# Mutational analysis of a minibinder against Gll3996

## The target surface

The binder covered a surface of the Gll3996 protein from Cyanobacteriota where strands, helices and loops brought aromatic side chains together with charged and polar ones. All structures were computed, and every effect described here reflects a prediction about the interface rather than a measurement.

Target sequence: MERERIRALVEQARQAWLAADGEAFANLFTEDGLFVVPGQRWQGREAIRKAVEQFAENYSQIQIDLQQIAVDGERAVIEWTWEDFSISTKKRTRAEDAIVVDFSNGAIRRWREYIDAETPKQPD

Starting binder sequence: SEAERDARRLFELERDYRRLQRKLAALEAMDPADWTAREQRNTGFILAGLEHLAEQIDALRRKMERQQ

In silico complex, binder last:
Amino acid sequence: MERERIRALVEQARQAWLAADGEAFANLFTEDGLFVVPGQRWQGREAIRKAVEQFAENYSQIQIDLQQIAVDGERAVIEWTWEDFSISTKKRTRAEDAIVVDFSNGAIRRWREYIDAETPKQPD
Amino acid sequence: SEAERDARRLFELERDYRRLQRKLAALEAMDPADWTAREQRNTGFILAGLEHLAEQIDALRRKMERQQ
């Protein structure tokens, strides 16, 4: 896949999360695509759509700052920062994510997140 | 058989549901002020996972009951 198309797909994923749009995020995947976070996985567009929608029932004000995308053939590694607000606890938190994305036929076959909540934010 | 596959699938779903319940209970026993960002985001996905598994369990139980 071309680097610019990969960057466009990653931006669409970022926008889907900012809008809490589970259909938009799921439609970036292959029909049998896999969404993985620590401890959880969802397979297929319907499950992925519901995962986003159900997450957004409890969390809001998602902010994502894209730091870097490294591309190697049909694989990309994304670094981005993630912030969210818990509706139930009223707590805002920040983490740094690395995401390994595998592509197939111009779509996401697997999106796997690694979440670093330990490293302090670097001062400006 | 389909019945044997359904029973094994139900066992796996219920096991996974109880595992997520235990993880959620451990997080809820903490003061949320003590949660790391990873624990906060994990809680959101645990809640989503529990809802998803509950729907699958309910659907499979209803299927198996109709086949008795």
């Amino acid at each position: 896949m071309e680097r610019e198309r990969i960057r466009a797909l990653v931006e669409q994923a970022r926008q889907a999360w900012l809008a809490a749009d589970g259909e938009a995020f799921a439609n970036l995947f292959t029909e049998d695509g896999l969404f993985v976070v620590p401890g959880q996985r969802w397979q297929g567009r319907e499950a992925i759509r519901k995962a986003v929608e159900q997450f957004a029932e409890n969390y809001s004000q998602i902010q994502i700052d894209l730091q870097q995308i490294a591309v190697d053939g049909e694989r990309a590694v994304i670094e981005w920062t993630w912030e969210d607000f818990s509706i139930s606890t009223k707590k805002r938190t920040r983490a740094e994510d690395a995401i390994v994305v595998d592509f197939s036929n111009g779509a996401i076959r697997r999106w796997r997140e690694y979440i670093d909540a330990e490293t302090p934010k670097q001062p400006d | 058989s389909e019945a044997e596959r359904d029973a094994r699938r139900l066992f796996e779903l219920e096991r996974d549901y109880r595992r997520l319940q235990r993880k959620l209970a451990a997080l809820e026993a903490m003061d949320p002020a003590d949660w790391t960002a990873r624990e906060q985001r994990n809680t959101g996905f645990i809640l989503a996972g529990l809802e998803h598994l509950a729907e699958q369990i309910d659907a499979l139980r209803r299927k198996m009951e109709r086949q008795q």

The 68-residue minibinder had two helices joined by a loop and met the target mainly through its second helix. Each design was made from, and compared with, the best design up to that point, called the incumbent. All mutations were in the binder.

## The second helix and the loop before it

Introduced into the starting binder, p.Gln40Asn impaired predicted binding. Binder Gln40 had rested against target Tyr59, Ser86 and Thr93, hydrogen bonding to Asp84, Thr93 and the Lys91 backbone. The mutant could not be placed reliably. Asparagine keeps the amide but is one carbon shorter, so it may have fallen short of those partners.

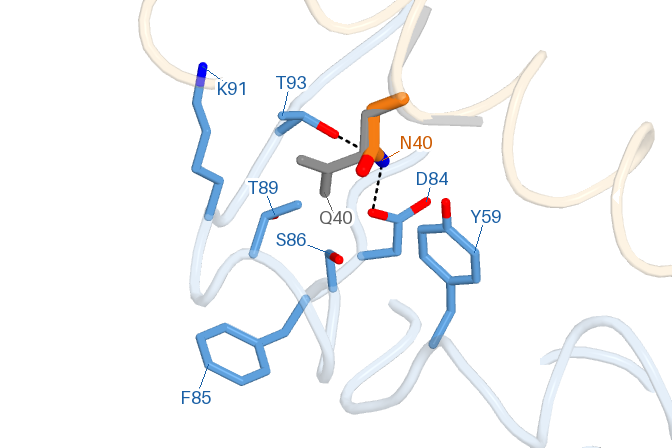
The p.Gln40Asn site, with the old side chain in gray, the new one in orange and target residues, including Tyr59, Asp84 and Thr93, in blue. Dashes in these pictures mark polar contacts in a single prediction; the text counts only contacts that most of the models share.

With p.Arg41Ile + p.His52Val, predicted binding came out far weaker than for the incumbent. Binder Arg41 had lain against target Phe55, Trp82 and Ile115 and formed salt bridges with Asp97 and Glu113, while binder His52 had touched target Trp42 and Ala47. No dependable complex emerged. Lost charge and reach were plausible causes, although the mutations were not separated.

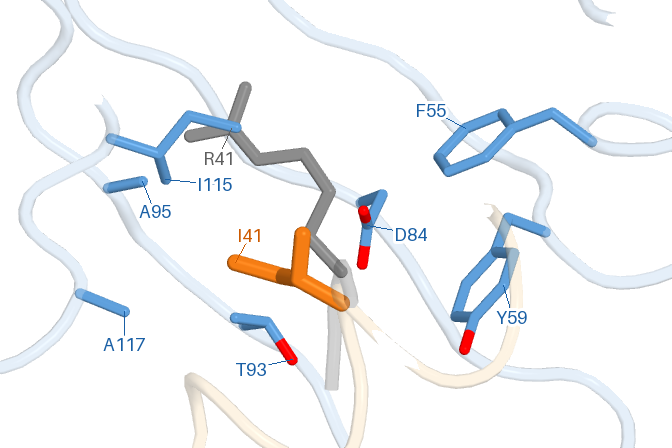
The p.Arg41Ile site with target Phe55, Asp84 and Ile115.

The predicted effect of p.Arg38Lys on target engagement was negligible, and the incumbent was kept. Binder Arg38 had packed against target Ile115, whereas lysine only grazed target Ala117. The arginine contact therefore seemed to contribute little.

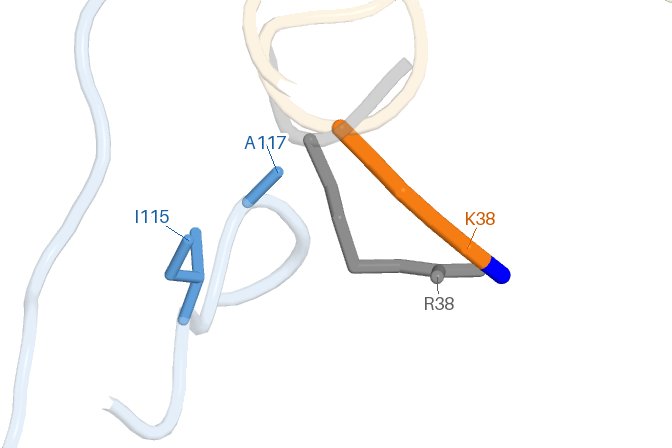
The p.Arg38Lys site beside target Ile115 and Ala117.

Swapped into the incumbent, p.Ile46Leu + p.Ala48Phe severely impaired modelled binding. Binder Ile46 had only brushed target Gln40, and binder Ala48 had sat against target Gln54. A phenyl ring may not have fitted where a methyl group had, but the mutant's placement was uncertain and the leucine could also have contributed.

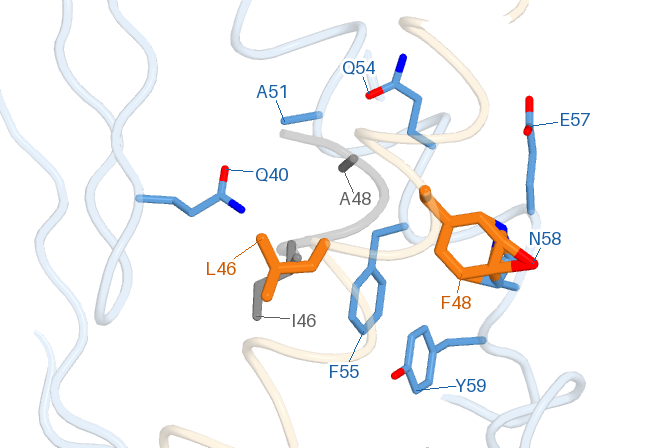
The p.Ile46Leu + p.Ala48Phe sites with target Gln40, Gln54 and Phe55.

With p.Arg41Val + p.Phe45Tyr, computed binding was far weaker. Binder Phe45 had occupied a hydrophobic pocket formed by target Trp17, Phe35, Val37, Trp42 and Phe55. Valine could not have preserved the salt bridges of binder Arg41, and without a trustworthy structure or separate mutations, the tyrosine's share in the result was unknown.

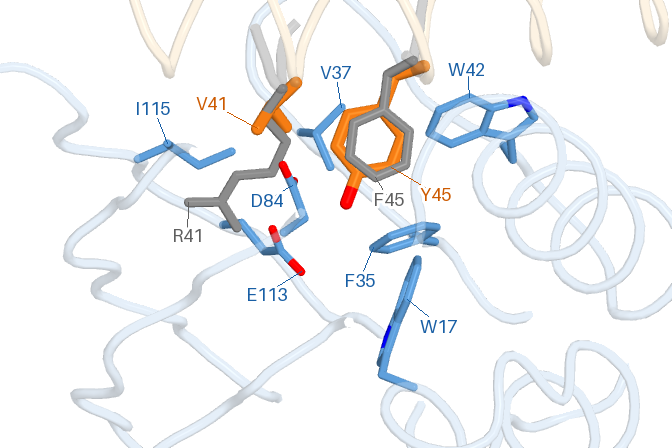
The p.Arg41Val + p.Phe45Tyr sites with target Trp17, Phe35, Trp42 and Glu113.

The effect of p.Arg41His was a large reduction in predicted engagement. No reliable arrangement was found, but this design isolated binder position 41. Histidine is shorter than arginine and mostly uncharged, which suggested that target Asp97 and Glu113 called for a positive charge on a long side chain.

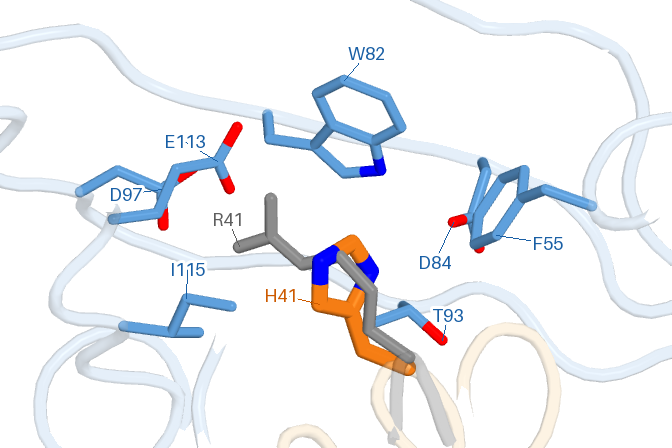
The p.Arg41His site with target Trp82, Asp97 and Glu113.

Placed in the incumbent, p.Arg38Tyr + p.Gln40His weakened predicted binding. The pair replaced binder Arg38, next to target Ile115, and the glutamine that had bonded to target Asp84 and Thr93. The new contacts could not be established, and this design alone did not show which mutation was responsible.

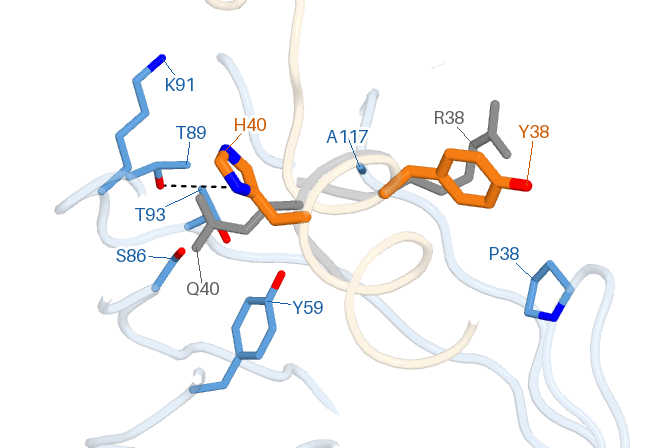
The p.Arg38Tyr + p.Gln40His sites with target Pro38, Tyr59 and Thr93.

With p.Ile46Pro, binding was expected to be far weaker. Binder Ile46 had made only glancing contact with target Gln40, so lost packing was an unlikely explanation. Proline lacks the backbone hydrogen that a helix needs and probably disturbed the second helix, although the modelled complex was too uncertain to confirm this.

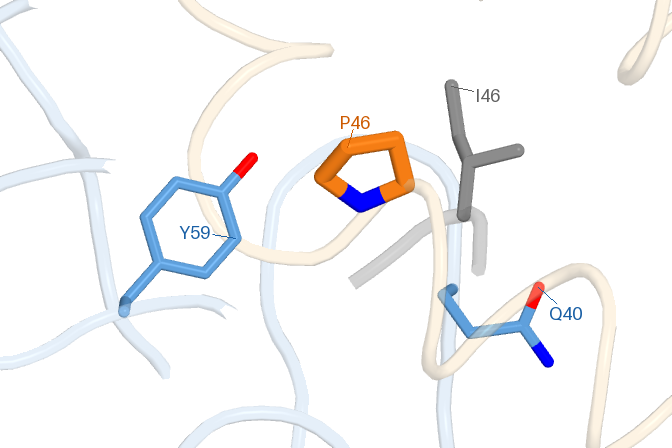
The p.Ile46Pro site with target Gln40 and Tyr59.

Computed engagement was reduced by p.Gln40Ser + p.Asp58Glu, and the binder had no well-defined position on the target. Binder Asp58 had made no consistent target contact. The likelier cause was therefore the serine, which, like asparagine, may have been too short to reach target Asp84 and Thr93.

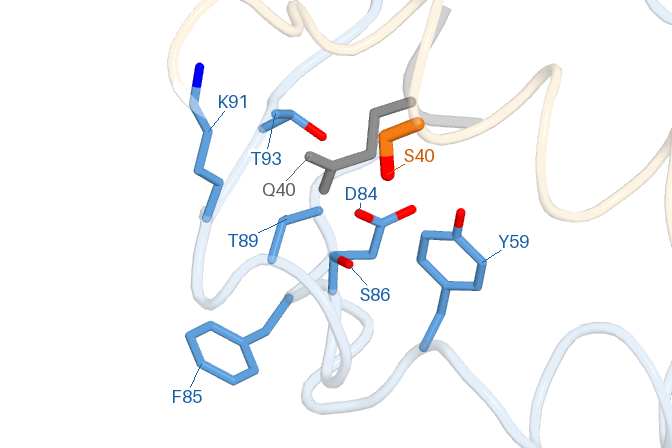
The p.Gln40Ser site with target Tyr59, Asp84 and Thr93.

Introducing p.Ala33Tyr left predicted binding essentially unchanged, and the mutation was not retained. This binder loop position hydrogen bonded to target Lys91 through its backbone both before and after, which may explain why the side chain mattered little. Elsewhere, binder Leu20 lost contact with target Gln40, and binder His52 with target Ala47, at no evident cost.

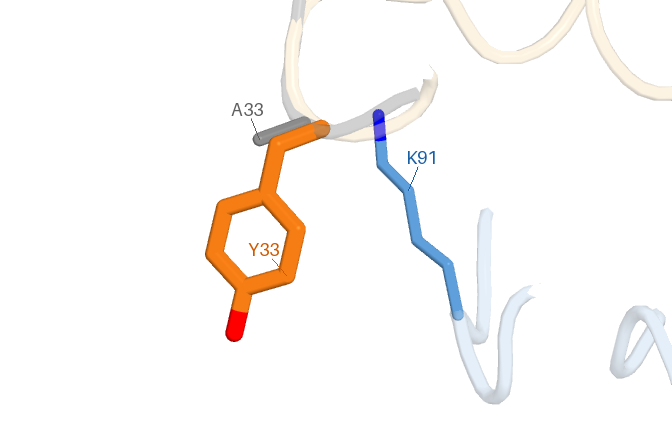
The p.Ala33Tyr site beside target Lys91.

## The target's helical edge and neighboring strands

With p.His52Tyr, predicted binding came out far stronger, and this design became the incumbent. Tyrosine kept the histidine's contacts with target Trp42 and Ala47 and added packing against Lys50, so the larger ring appeared to cover this edge more fully. Binder Glu51 also no longer lay close to the like-charged target Glu57.

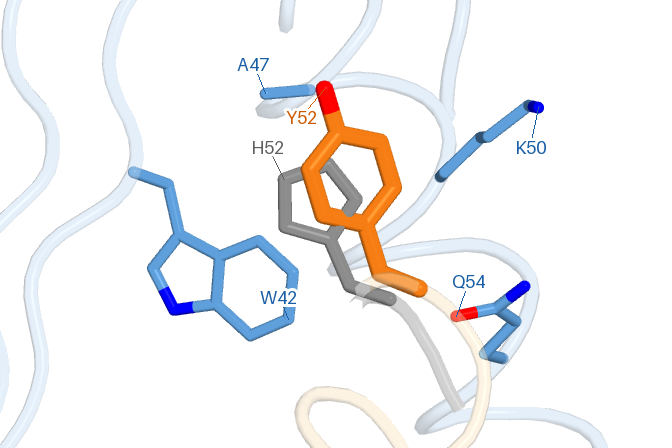
The p.His52Tyr site with target Trp42, Ala47, Lys50 and Gln54.

Relative to the new incumbent, p.Arg38Gly + p.Gly44Asp greatly reduced modelled engagement. Binder Arg38 had packed against target Ile115 and bonded to its backbone, while the backbone of binder Gly44 had bonded to target Tyr59. The mutant gave no credible complex. Aspartate may have crowded that close approach, or the new glycine may have loosened the helix.

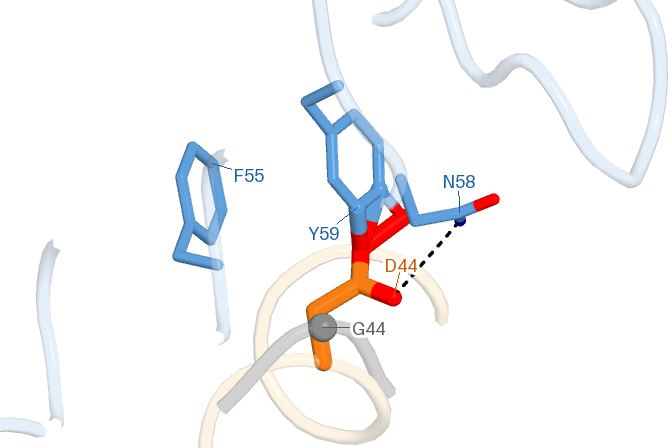
The p.Gly44Asp site with target Phe55, Asn58 and Tyr59.

Swapped into the incumbent, p.Tyr52Phe sharply impaired predicted binding. Phenylalanine still touched target Ala47 and Lys50 but lost Trp42, and binder Glu51 again approached target Glu57. The tyrosine hydroxyl thus appeared important, perhaps for positioning the ring, although no hydrogen bond was identified to explain its value.

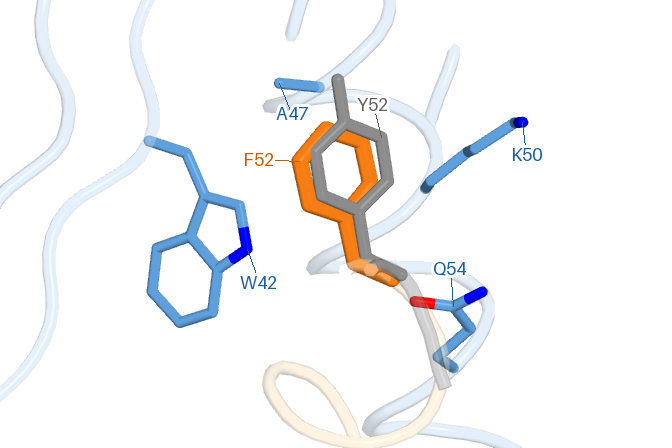
The p.Tyr52Phe site with target Trp42, Ala47 and Lys50.

With p.Gln40His alone, computed binding was far weaker than for the incumbent. Histidine kept the backbone hydrogen bond to target Tyr59 and lay against Thr89, Lys91 and Thr93, but the glutamine's bonds to Asp84, Thr93 and the Lys91 backbone disappeared. Binder Leu20, Pro32 and Phe45 also lost contacts. Packing apparently could not substitute for the amide's hydrogen bonds.

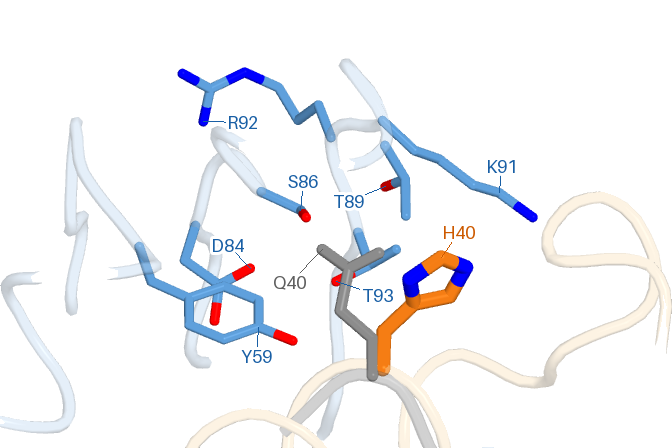
The p.Gln40His site with target Tyr59, Asp84, Lys91 and Thr93.

The effect of p.Ala37Ser + p.Asn42Phe was a steep fall in predicted engagement. Binder Ala37 had nestled against target Thr93 and Ala95, while binder Asn42 had skimmed target Pro38 and Gln40. Either added polarity at the first site or bulk at the second could have interfered, and the mutant's contacts remained unresolved.

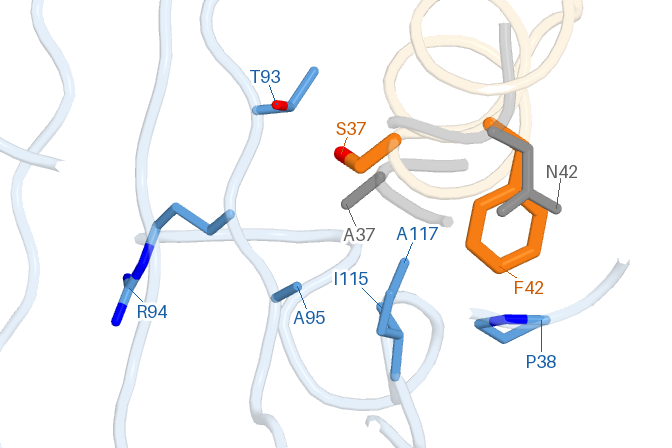
The p.Ala37Ser + p.Asn42Phe sites with target Pro38, Thr93 and Ala95.

Introducing p.Tyr52Ser greatly weakened modelled binding. Serine made only marginal contact with target Trp42 and Gln54, in place of the tyrosine's packing against Trp42, Ala47 and Lys50. Together with the phenylalanine result, this suggested that neither a hydroxyl nor a ring sufficed alone.

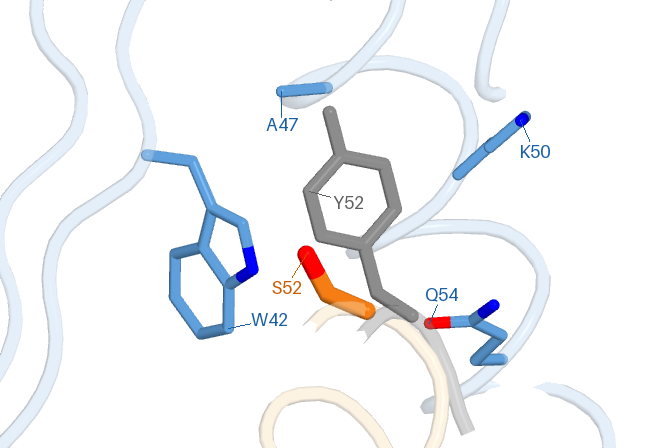
The p.Tyr52Ser site with target Trp42, Lys50 and Gln54.

## The central pocket and its rim

With p.Arg38Tyr, predicted binding came out stronger, and the mutation joined p.His52Tyr in the incumbent. Tyrosine gave up the arginine's hydrogen bond to the target Ile115 backbone but packed against both Ile115 and Pro38, and aromatic rings often pair well with proline. Contacts also shifted nearby: binder Thr36 met target Lys121, binder Ala37 met target Arg94 and binder Gln40 bonded to the target Asp84 backbone, while the binder loop lost contacts with target Thr89 and Lys91. The earlier decline with p.Arg38Tyr + p.Gln40His therefore probably came from the histidine.

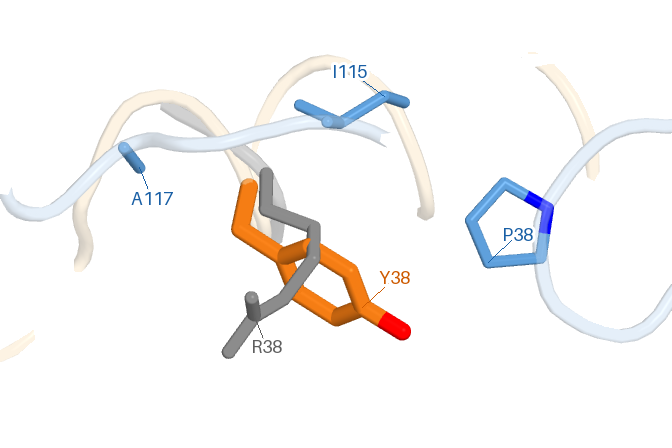
The p.Arg38Tyr site with target Pro38, Ile115 and Ala117.

Computed engagement improved with p.Phe45Tyr + p.Glu51Lys, and both mutations were carried forward. Binder Tyr45 stayed in the hydrophobic pocket, losing contact with target Trp17 but gaining a hydrogen bond to Glu113. Binder Lys51 still lay against target Gln54 and replaced a like-charge pairing with a salt bridge to target Glu57. The recently gained contacts with target Lys121 and the Asp84 backbone were lost. Either mutation could have supplied the improvement, but the result pointed to valine as the main liability in p.Arg41Val + p.Phe45Tyr.

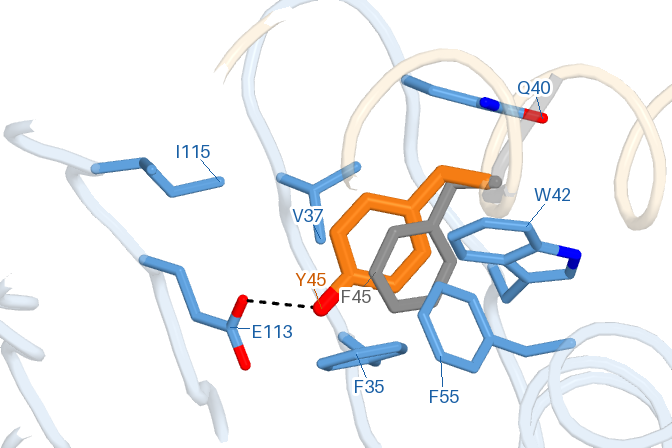
The p.Phe45Tyr site with target Phe35, Trp42, Phe55 and Glu113.

Swapped into this incumbent, p.Arg41Asn severely impaired predicted binding and was discarded. The mutant could not be positioned with confidence. A short, neutral amide presumably could neither span target Phe55, Trp82 and Ile115 nor balance the charges of Asp97 and Glu113, in keeping with the other replacements of binder Arg41.

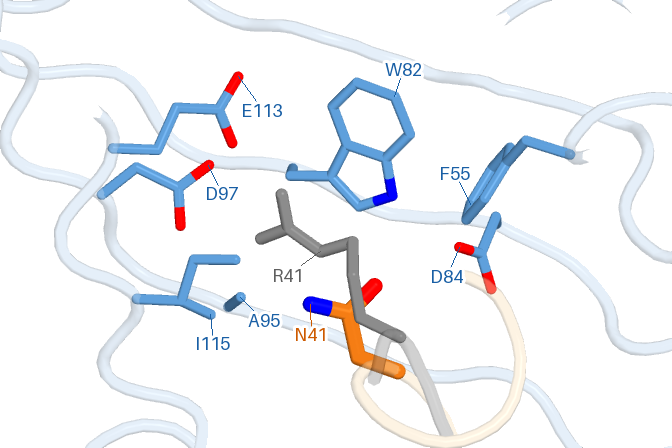
The p.Arg41Asn site with target Phe55, Trp82, Asp97 and Glu113.

## The whole interface

The best design carried p.Arg38Tyr + p.Phe45Tyr + p.Glu51Lys + p.His52Tyr. Its interface was modelled with confidence, and its predicted binding was far stronger than that of the starting binder.

Final binder sequence: SEAERDARRLFELERDYRRLQRKLAALEAMDPADWTAYEQRNTGYILAGLKYLAEQIDALRRKMERQQ

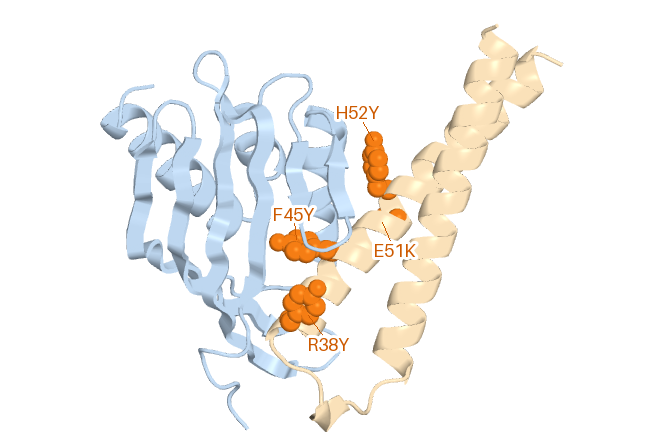
The final complex, with the target in pale blue, the binder in pale orange and side chains that differ from the start as orange spheres.

The predictions favored a helix anchored by glutamine at binder position 40 and arginine at 41. Glutamine supplied hydrogen bonds to target Asp84, Thr93 and the Lys91 backbone, while arginine reached across aromatic residues to target Asp97 and Glu113. Every design that replaced either anchor fared worse.

Around these anchors, the predictions favored tyrosine at binder position 52, against target Trp42, Ala47 and Lys50, and at binder position 38, against target Pro38 and Ile115. The hydrophobic pocket accepted phenylalanine or tyrosine at binder position 45. Tyrosine there and lysine at binder position 51, opposite target Glu57, were favored as a pair.

The predictions argued against shortening the anchors, removing the ring or hydroxyl of binder Tyr52, or placing proline within the contact helix. More tentatively, because the evidence came only from paired mutations, they favored keeping binder Ala37, Gly44 and Ala48, whose small size suited places where the helix ran close to the target.